# Editing a minibinder against a PqqD family protein

The target is a PqqD family protein from Pseudonocardiaceae, possibly a single domain of it, and the starting design is an 83-residue helical minibinder.

Target sequence: MEHTIPLRRADVRTRRYRGVLVIATSERAFELNEEAEFVFRAIDGAATVHDIAARLADRYRYALLDAIADTWALVEALAERNVVVTAPGQAGATSSYGWTSPSAL

Starting design: SEEEKEKLKQEYKKMAEKELEELAEKESKKSGKSKEEVLKLLQEMFDDMLTEEMNDEEEEEPLSFRYYMIIFTYIVANYFANQ

The predicted pose of the binder on its target:
């Protein structure tokens, strides 16, 4: 799971509005808070979830295991919203991604 | 150029007129405010979004009108949910 390499979809657009990053897909838009933005910007098609989590933990002084869990949860939420893809063959798979903040990621 | 940005902004405002009226009708029914009051607010919010976006996002390609409307629809929903 944490060795997965997320990749942003080509049709995703971003814009900053009143200090907040807004992500738009062809279907909807939503905001990212500061930490979610950090993770999102680290998604480059080469870094694994573990790599991104290590950067998050270093930047915000988290325990690595907590950062891995948080990063994975965010990546899954982005995948559910068609912002990223996480693995070959996961397109169209059903999932029960847990997410608690619909107005912010 | 600034002239081209202003022309695009005015073009998008004209293109959005029907959508803004539809949003204003929807939010007017929910809020109890007159459609005219809501429409004026939405027009100001749309203008503000276009002005800020065009000034702050120069490193990225201009968004298509469709994407601006997707973002604006979110902004409106968020604004009224927090009233």

The binder sits against the target's strands and adjoining loops. Its second helix meets target Arg15, Tyr17 and Arg18, and the following loop runs past target Arg13 and Arg15. Its third helix lies across the stretch from target Val22 to Glu31.

Every structure and outcome here is computed, and no affinity is measured. Each step edits the best design so far, called the parent, and is compared with it.

## Step 1: p.Pro62Val

Predicted binding after p.Pro62Val is on par with the parent's. This binder loop position only grazes target Arg15, whether it holds proline or valine. Neighbouring binder Glu61 gains packing and a salt bridge with target Arg13, to no evident benefit. Proline stays.

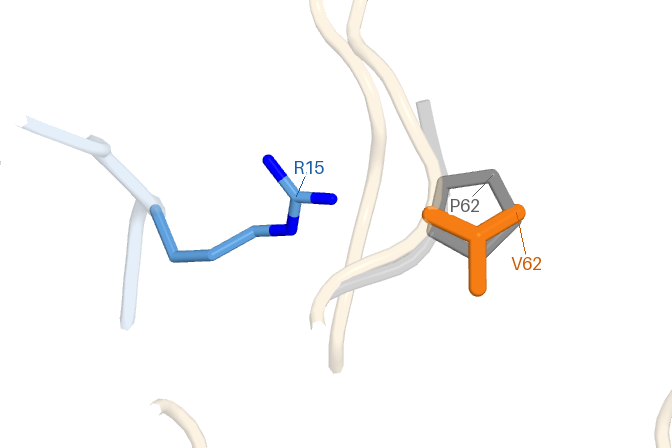
Binder p.Pro62Val beside target Arg15, with the old side chain in gray, the new one in orange and target residues in blue. In every panel, a dashed line is a polar contact in that particular model; a bond that most other predictions lack is treated as absent in the text.

## Step 2: p.Tyr67Phe

By the model's reckoning, the p.Tyr67Phe variant is a weaker binder than the parent. Tyr67, on the third helix, packs against target Arg13, Ala24, Thr25 and Ser26 and hydrogen-bonds to the backbone of target Asp11. Phenylalanine keeps the ring but lacks the hydroxyl, suggesting that this polar anchor matters. The variant cannot be placed reliably, and tyrosine stays.

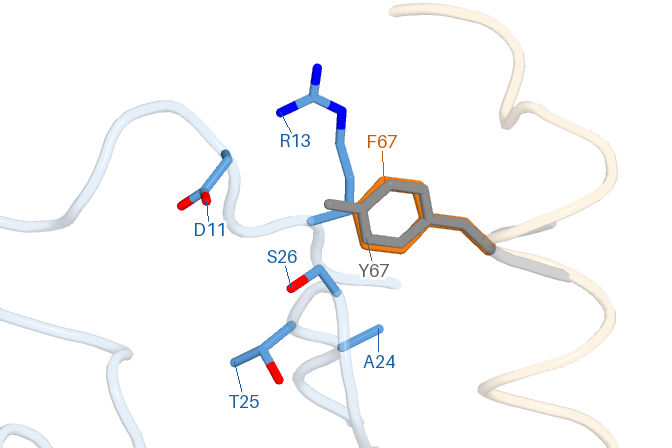
Binder p.Tyr67Phe with target Asp11, Arg13 and Ala24 to Ser26.

## Step 3: p.Glu61Arg and p.Arg66Tyr

I read p.Glu61Arg with p.Arg66Tyr as a large predicted loss for binding. In the parent, loop residue Glu61 makes a backbone hydrogen bond to target Arg15, while third-helix Arg66 rests against target Ser26 and bonds to its backbone. Added positive charge near target arginines could hurt, as could losing the Ser26 bond. The variant's position is uncertain and the edits cannot be separated. Both are dropped.

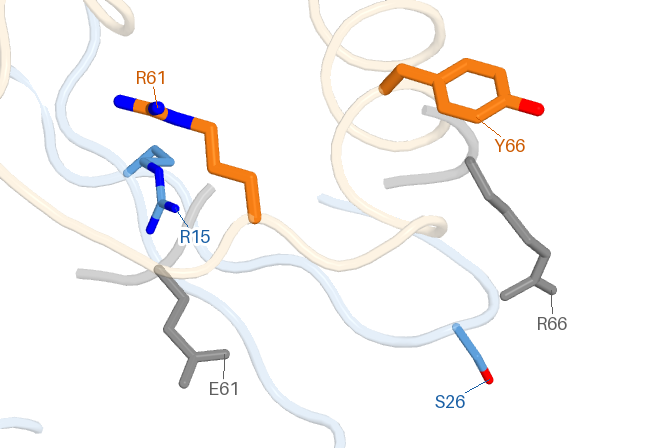
Binder p.Glu61Arg and p.Arg66Tyr, laid onto the parent's pose, with target Arg15 and Ser26.

## Step 4: p.Ile71Asn

As for p.Ile71Asn, the variant is predicted to bind much more loosely. Ile71, on the third helix, nestles against target Arg15, Val22 and Ala24. Asparagine probably suits this largely nonpolar patch poorly, since its amide needs hydrogen-bond partners. No dependable pose emerges, and isoleucine remains.

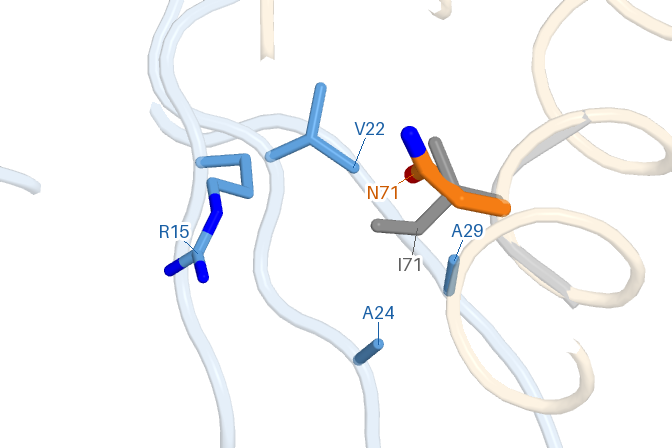
Binder p.Ile71Asn, laid onto the parent's pose, with target Arg15, Val22, Ala24 and Ala29.

## Step 5: p.Ile70Thr

The model suggests that p.Ile70Thr hinders recognition of the target. Ile70, also on the third helix, lies against target Ser26 and Arg28. Threonine is similarly branched but smaller and more polar, so it may cover that surface less well, though the variant docks too uncertainly to tell. The parent stands.

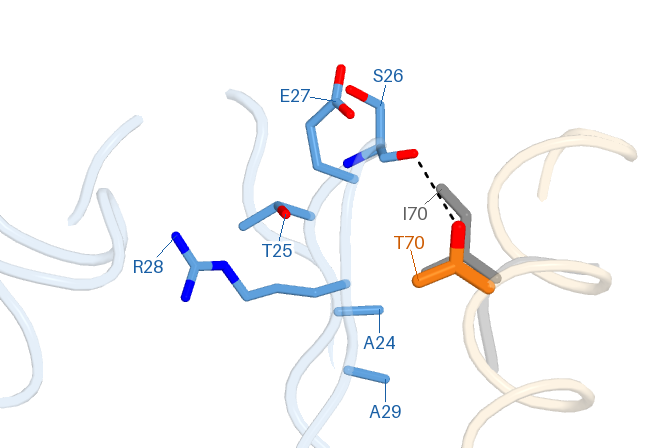
Binder p.Ile70Thr with target Ala24 to Ala29.

## Step 6: p.Glu52Leu and p.Tyr67His

With p.Glu52Leu and p.Tyr67His in place, predicted binding falls sharply. Second-helix Glu52 touches target Tyr17 and Arg18 and hydrogen-bonds to the Arg18 backbone, which a leucine side chain cannot do. Histidine may be too short to reproduce tyrosine's bond to target Asp11. Either could be responsible, the pose is unresolved, and neither edit is kept.

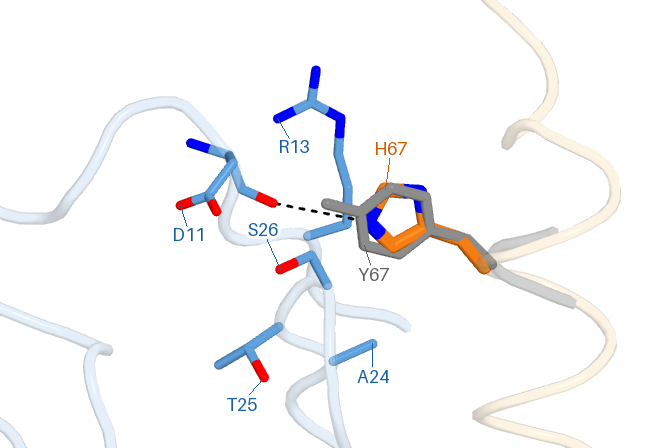
Binder p.Tyr67His with target Asp11, Arg13 and Ala24 to Ser26.

## Step 7: p.Glu52Gln

Computed binding after p.Glu52Gln is about the same as the parent's. Glutamine still leans on target Tyr17 but gives up the packing and backbone bond with target Arg18. Those contacts and the negative charge appear dispensable in this parent. With no gain, glutamate stays.

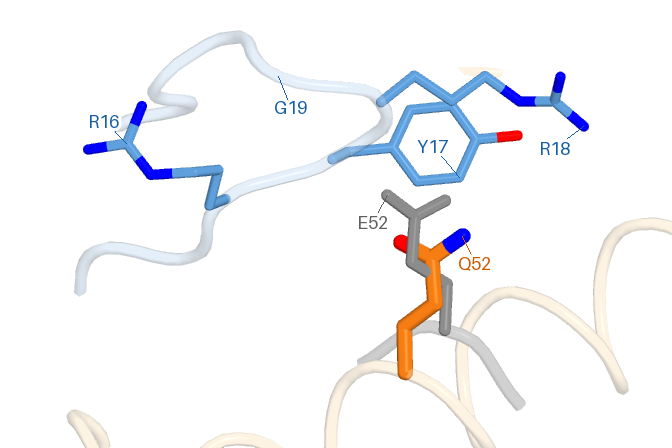
Binder p.Glu52Gln with target Arg16, Tyr17, Arg18 and Gly19.

## Step 8: p.Glu57Gln and p.Leu63Gln

The model rates the variant with p.Glu57Gln and p.Leu63Gln a far weaker binder. Both positions are in the binder's loop, where Glu57 has no lasting target contact and Leu63 lies against target Arg13 and Arg15. Arginine's hydrocarbon stem makes a good partner for leucine, so position 63 is the likelier cause. That is only an inference from a paired change with no reliable pose. Both edits are discarded.

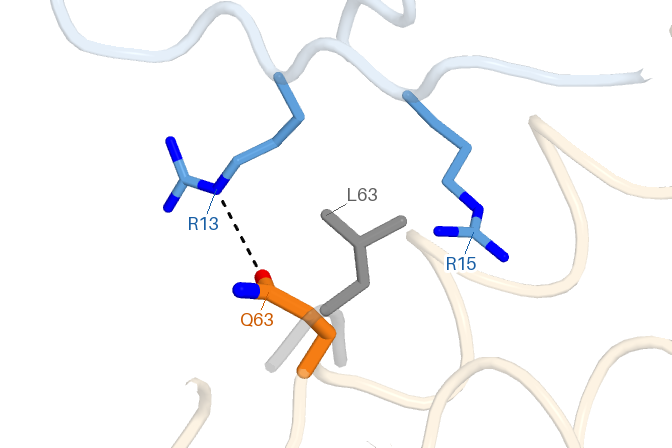
Binder p.Leu63Gln with target Arg13 and Arg15.

## Step 9: p.Asp48Glu

The way I see it, p.Asp48Glu is a predicted gain for binding. Aspartate on the second helix forms a salt bridge with target Arg18. Glutamate, one methylene longer, keeps that bridge, packs against target Tyr17 and Arg18, and hydrogen-bonds to Tyr17. The extra reach seems to outweigh a lost salt bridge between binder Glu53 and target Arg15. This variant becomes the parent.

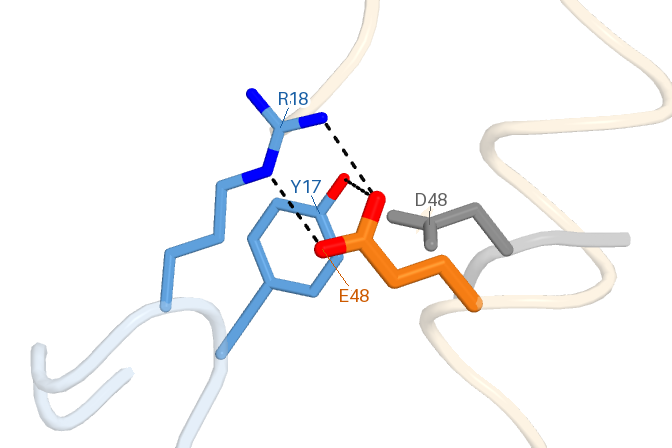
Binder p.Asp48Glu with target Tyr17 and Arg18.

## Step 10: p.Glu61His

Turning to p.Glu61His, the variant is expected to bind more tightly. In the current parent, Glu61 has no persistent target contact, whereas His61 makes a backbone hydrogen bond to target Arg15.

The pose also shifts. Binder Glu53 and Glu59 form salt bridges with target Arg15, while binder Glu48 and Glu52 lose touch with target Tyr17. The benefit may therefore come from reseating the loop more than from the histidine ring itself. The edit is carried forward.

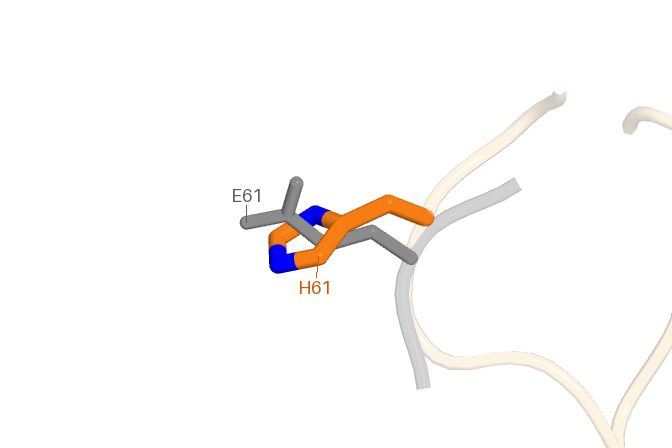
Binder p.Glu61His, with no target residue close enough to be drawn.

## Step 11: p.Ile70Asn

The model suggests that p.Ile70Asn greatly hinders recognition. Ile70 now covers target Ser26, Arg28 and Ala29. Asparagine hydrogen-bonds to the backbone of target Thr25 and Ser26 but keeps only the Arg28 packing. Binder Arg66 loses its bond to target Ser26, and binder Met49 and Ile71 leave target Tyr17. New hydrogen bonds apparently cannot replace the nonpolar fit, so isoleucine stays.

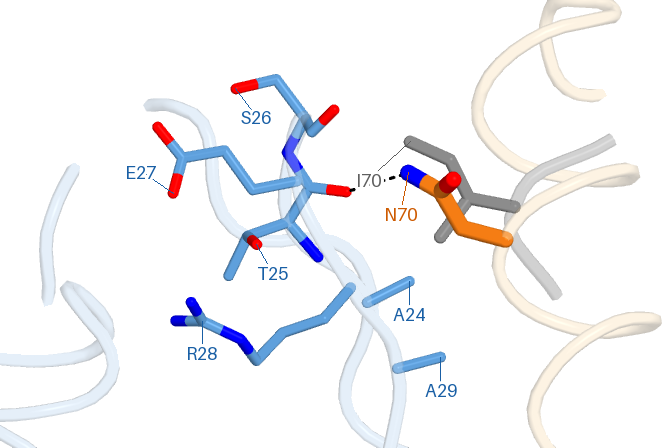
Binder p.Ile70Asn with target Ala24 to Ala29.

## Step 12: p.Gln10Glu and p.Glu53Leu

With p.Gln10Glu and p.Glu53Leu in place, predicted binding rises markedly. Binder position 10, on the first helix, makes no steady target contact before or after. On the second helix, Leu53 trades glutamate's salt bridge with target Arg15 for packing against Arg15 and Tyr17. Binder Glu52 regains its contacts with target Tyr17 and Arg18, although others go, including binder Glu59's salt bridge to Arg15.

A leucine against an arginine stem and an aromatic ring is a plausible explanation, but neither edit is tested alone. Both enter the new parent.

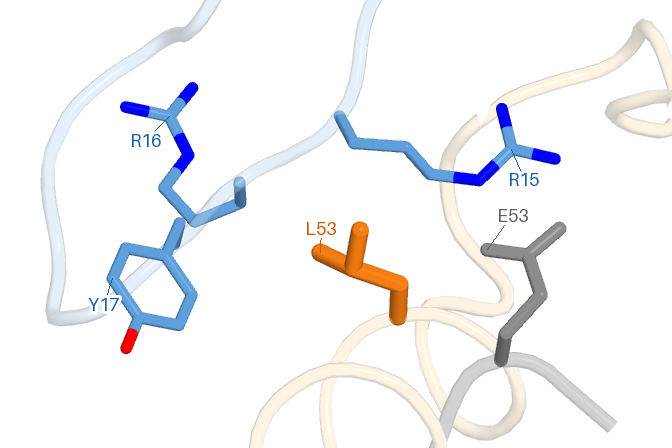
Binder p.Glu53Leu with target Arg15, Arg16 and Tyr17.

## Step 13: p.Leu53Lys and p.Leu63Val

Predicted binding after p.Leu53Lys and p.Leu63Val is far worse than the parent's. Both leucines rest on target Arg15, with Leu53 also reaching Tyr17 and Leu63 reaching Arg13. Lysine brings positive charge to this arginine-rich surface, and valine shortens the loop's reach. The model finds no convincing placement, and the blame cannot be divided. Both leucines stay.

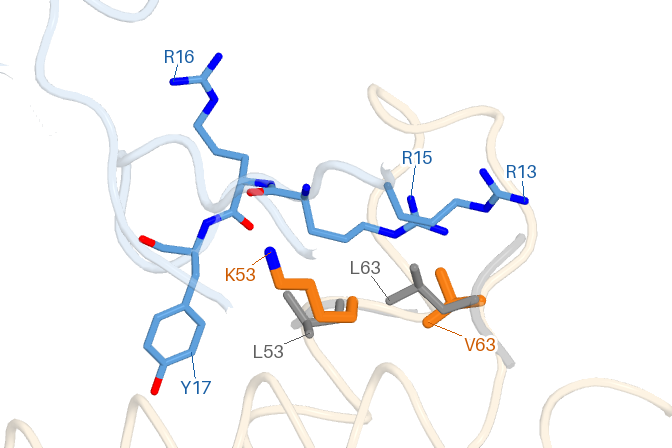
Binder p.Leu53Lys and p.Leu63Val, laid onto the parent's pose, with target Arg13, Arg15, Arg16 and Tyr17.

## Step 14: p.Ile70Phe

By the model's reckoning, p.Ile70Phe makes a much weaker binder. The ring still touches target Ser26 and Arg28 but meets Glu27 in place of Ala29. Binder Arg66 stops packing against target Ser26, and binder Tyr67 loses the hydrogen bond it makes to that residue's backbone in the parent. The extra bulk seems to unsettle its neighbours, and the edit is dropped.

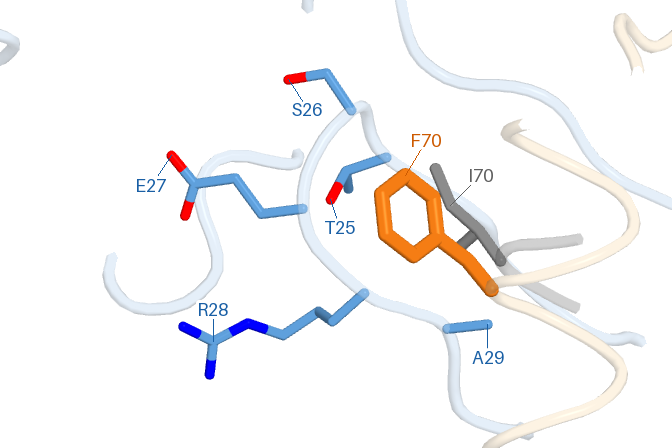
Binder p.Ile70Phe with target Thr25 to Ala29.

## Step 15: p.Arg66Leu and p.Ile70Tyr

I take p.Arg66Leu with p.Ile70Tyr to be a heavy predicted loss. Leu66 keeps neither arginine's packing nor its hydrogen bond at target Ser26. Tyr70, like phenylalanine, swaps target Ala29 for Glu27, and binder Tyr67 again loses its Ser26 bond. Either edit could loosen the hold on this target loop, and neither is kept.

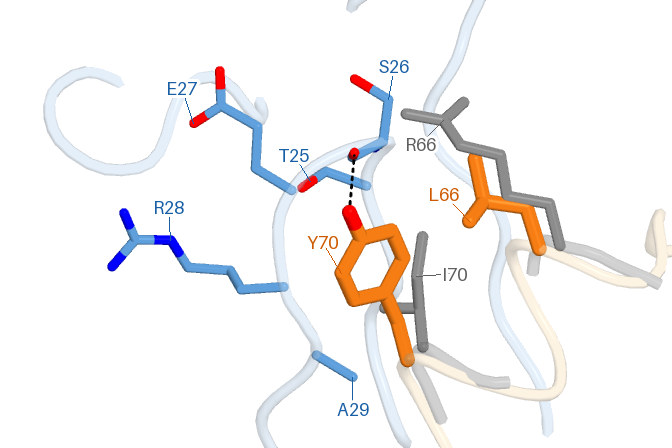
Binder p.Arg66Leu and p.Ile70Tyr with target Thr25 to Ala29.

## Step 16: p.Ile70Tyr

On its own, p.Ile70Tyr is also predicted to bind far more loosely, so it needs no help from p.Arg66Leu to do harm. Tyrosine touches target Ser26, Glu27 and Arg28 and bonds to the Ser26 backbone, while binder Ile71 picks up target Ala29. However, binder Tyr67 loses its Ser26 bond, Arg66 its Ser26 packing, and Glu52 its packing with target Arg18. An aromatic ring again looks too large here, and the parent stands.

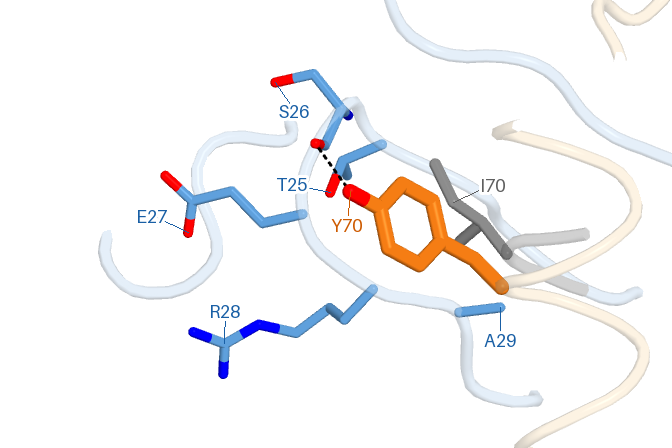
Binder p.Ile70Tyr with target Thr25 to Ala29.

## Step 17: p.Leu63Thr

The model suggests that p.Leu63Thr severely impairs recognition. Threonine replaces leucine's packing against target Arg13 and Arg15 with a hydrogen bond to Arg15. Binder Pro62 gains a backbone bond to target Arg13, but binder Tyr67 loses its bond to target Ser26. Leucine's length and nonpolar surface both seem to count, consistent with the paired glutamine and valine variants. Leucine stays.

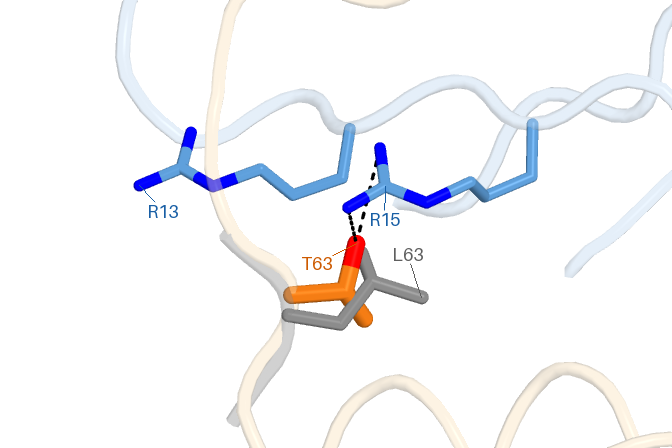
Binder p.Leu63Thr with target Arg13 and Arg15.

## The final design and what the target wants

The best design is the one from step 12, carrying p.Gln10Glu, p.Asp48Glu, p.Glu53Leu and p.Glu61His. It is predicted to bind far better than the start, with a confidently modelled interface.

Final design: SEEEKEKLKEEYKKMAEKELEELAEKESKKSGKSKEEVLKLLQEMFDEMLTELMNDEEEEHPLSFRYYMIIFTYIVANYFANQ

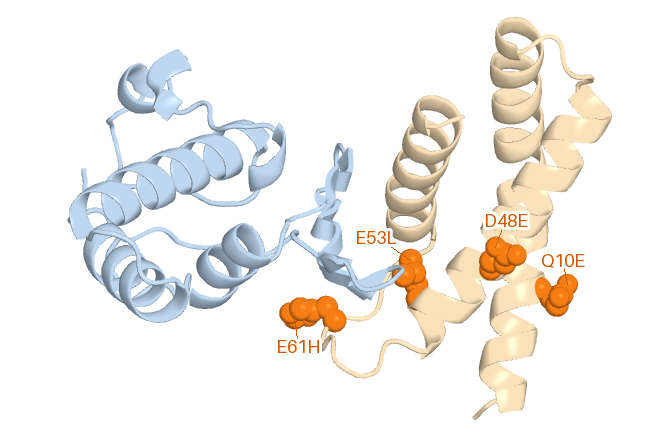
The final complex, with the target in pale blue, the binder in pale orange and side chains that differ from the start as orange spheres.

The predictions favor nonpolar packing against target Arg13, Arg15 and Tyr17, supplied by binder Leu63 and probably Leu53, whose gain comes paired with Glu10. Around them, binder His61 bonds to target Arg15 through its backbone, Asp56 bonds to the backbone of target Arg16, and Glu59 pairs with target Arg41, though these last two are never edited. Glutamate at binder position 48 helps when introduced but makes no steady contact in the final complex, and position 52 tolerates glutamine in the starting design.

On the binder's third helix, the predictions favor tyrosine at 67, bonding to the backbone of target Asp11 and Ser26, and isoleucine at 70 and 71, covering target Ser26, Arg28, Ala29, Val22 and Ala24. Arg66, changed only in pairs, also holds target Ser26, while the untested Tyr74 and Ile75 cover target Ala29 to Glu31 and Tyr17, respectively.

The model argues against removing the Tyr67 hydroxyl, placing small polar residues at 63, 70 or 71, and fitting an aromatic ring at 70. Paired edits also hint that positive charge near target Arg15 is best avoided. At these packing sites, a well-fitted nonpolar side chain is predicted to serve better than an extra hydrogen bond.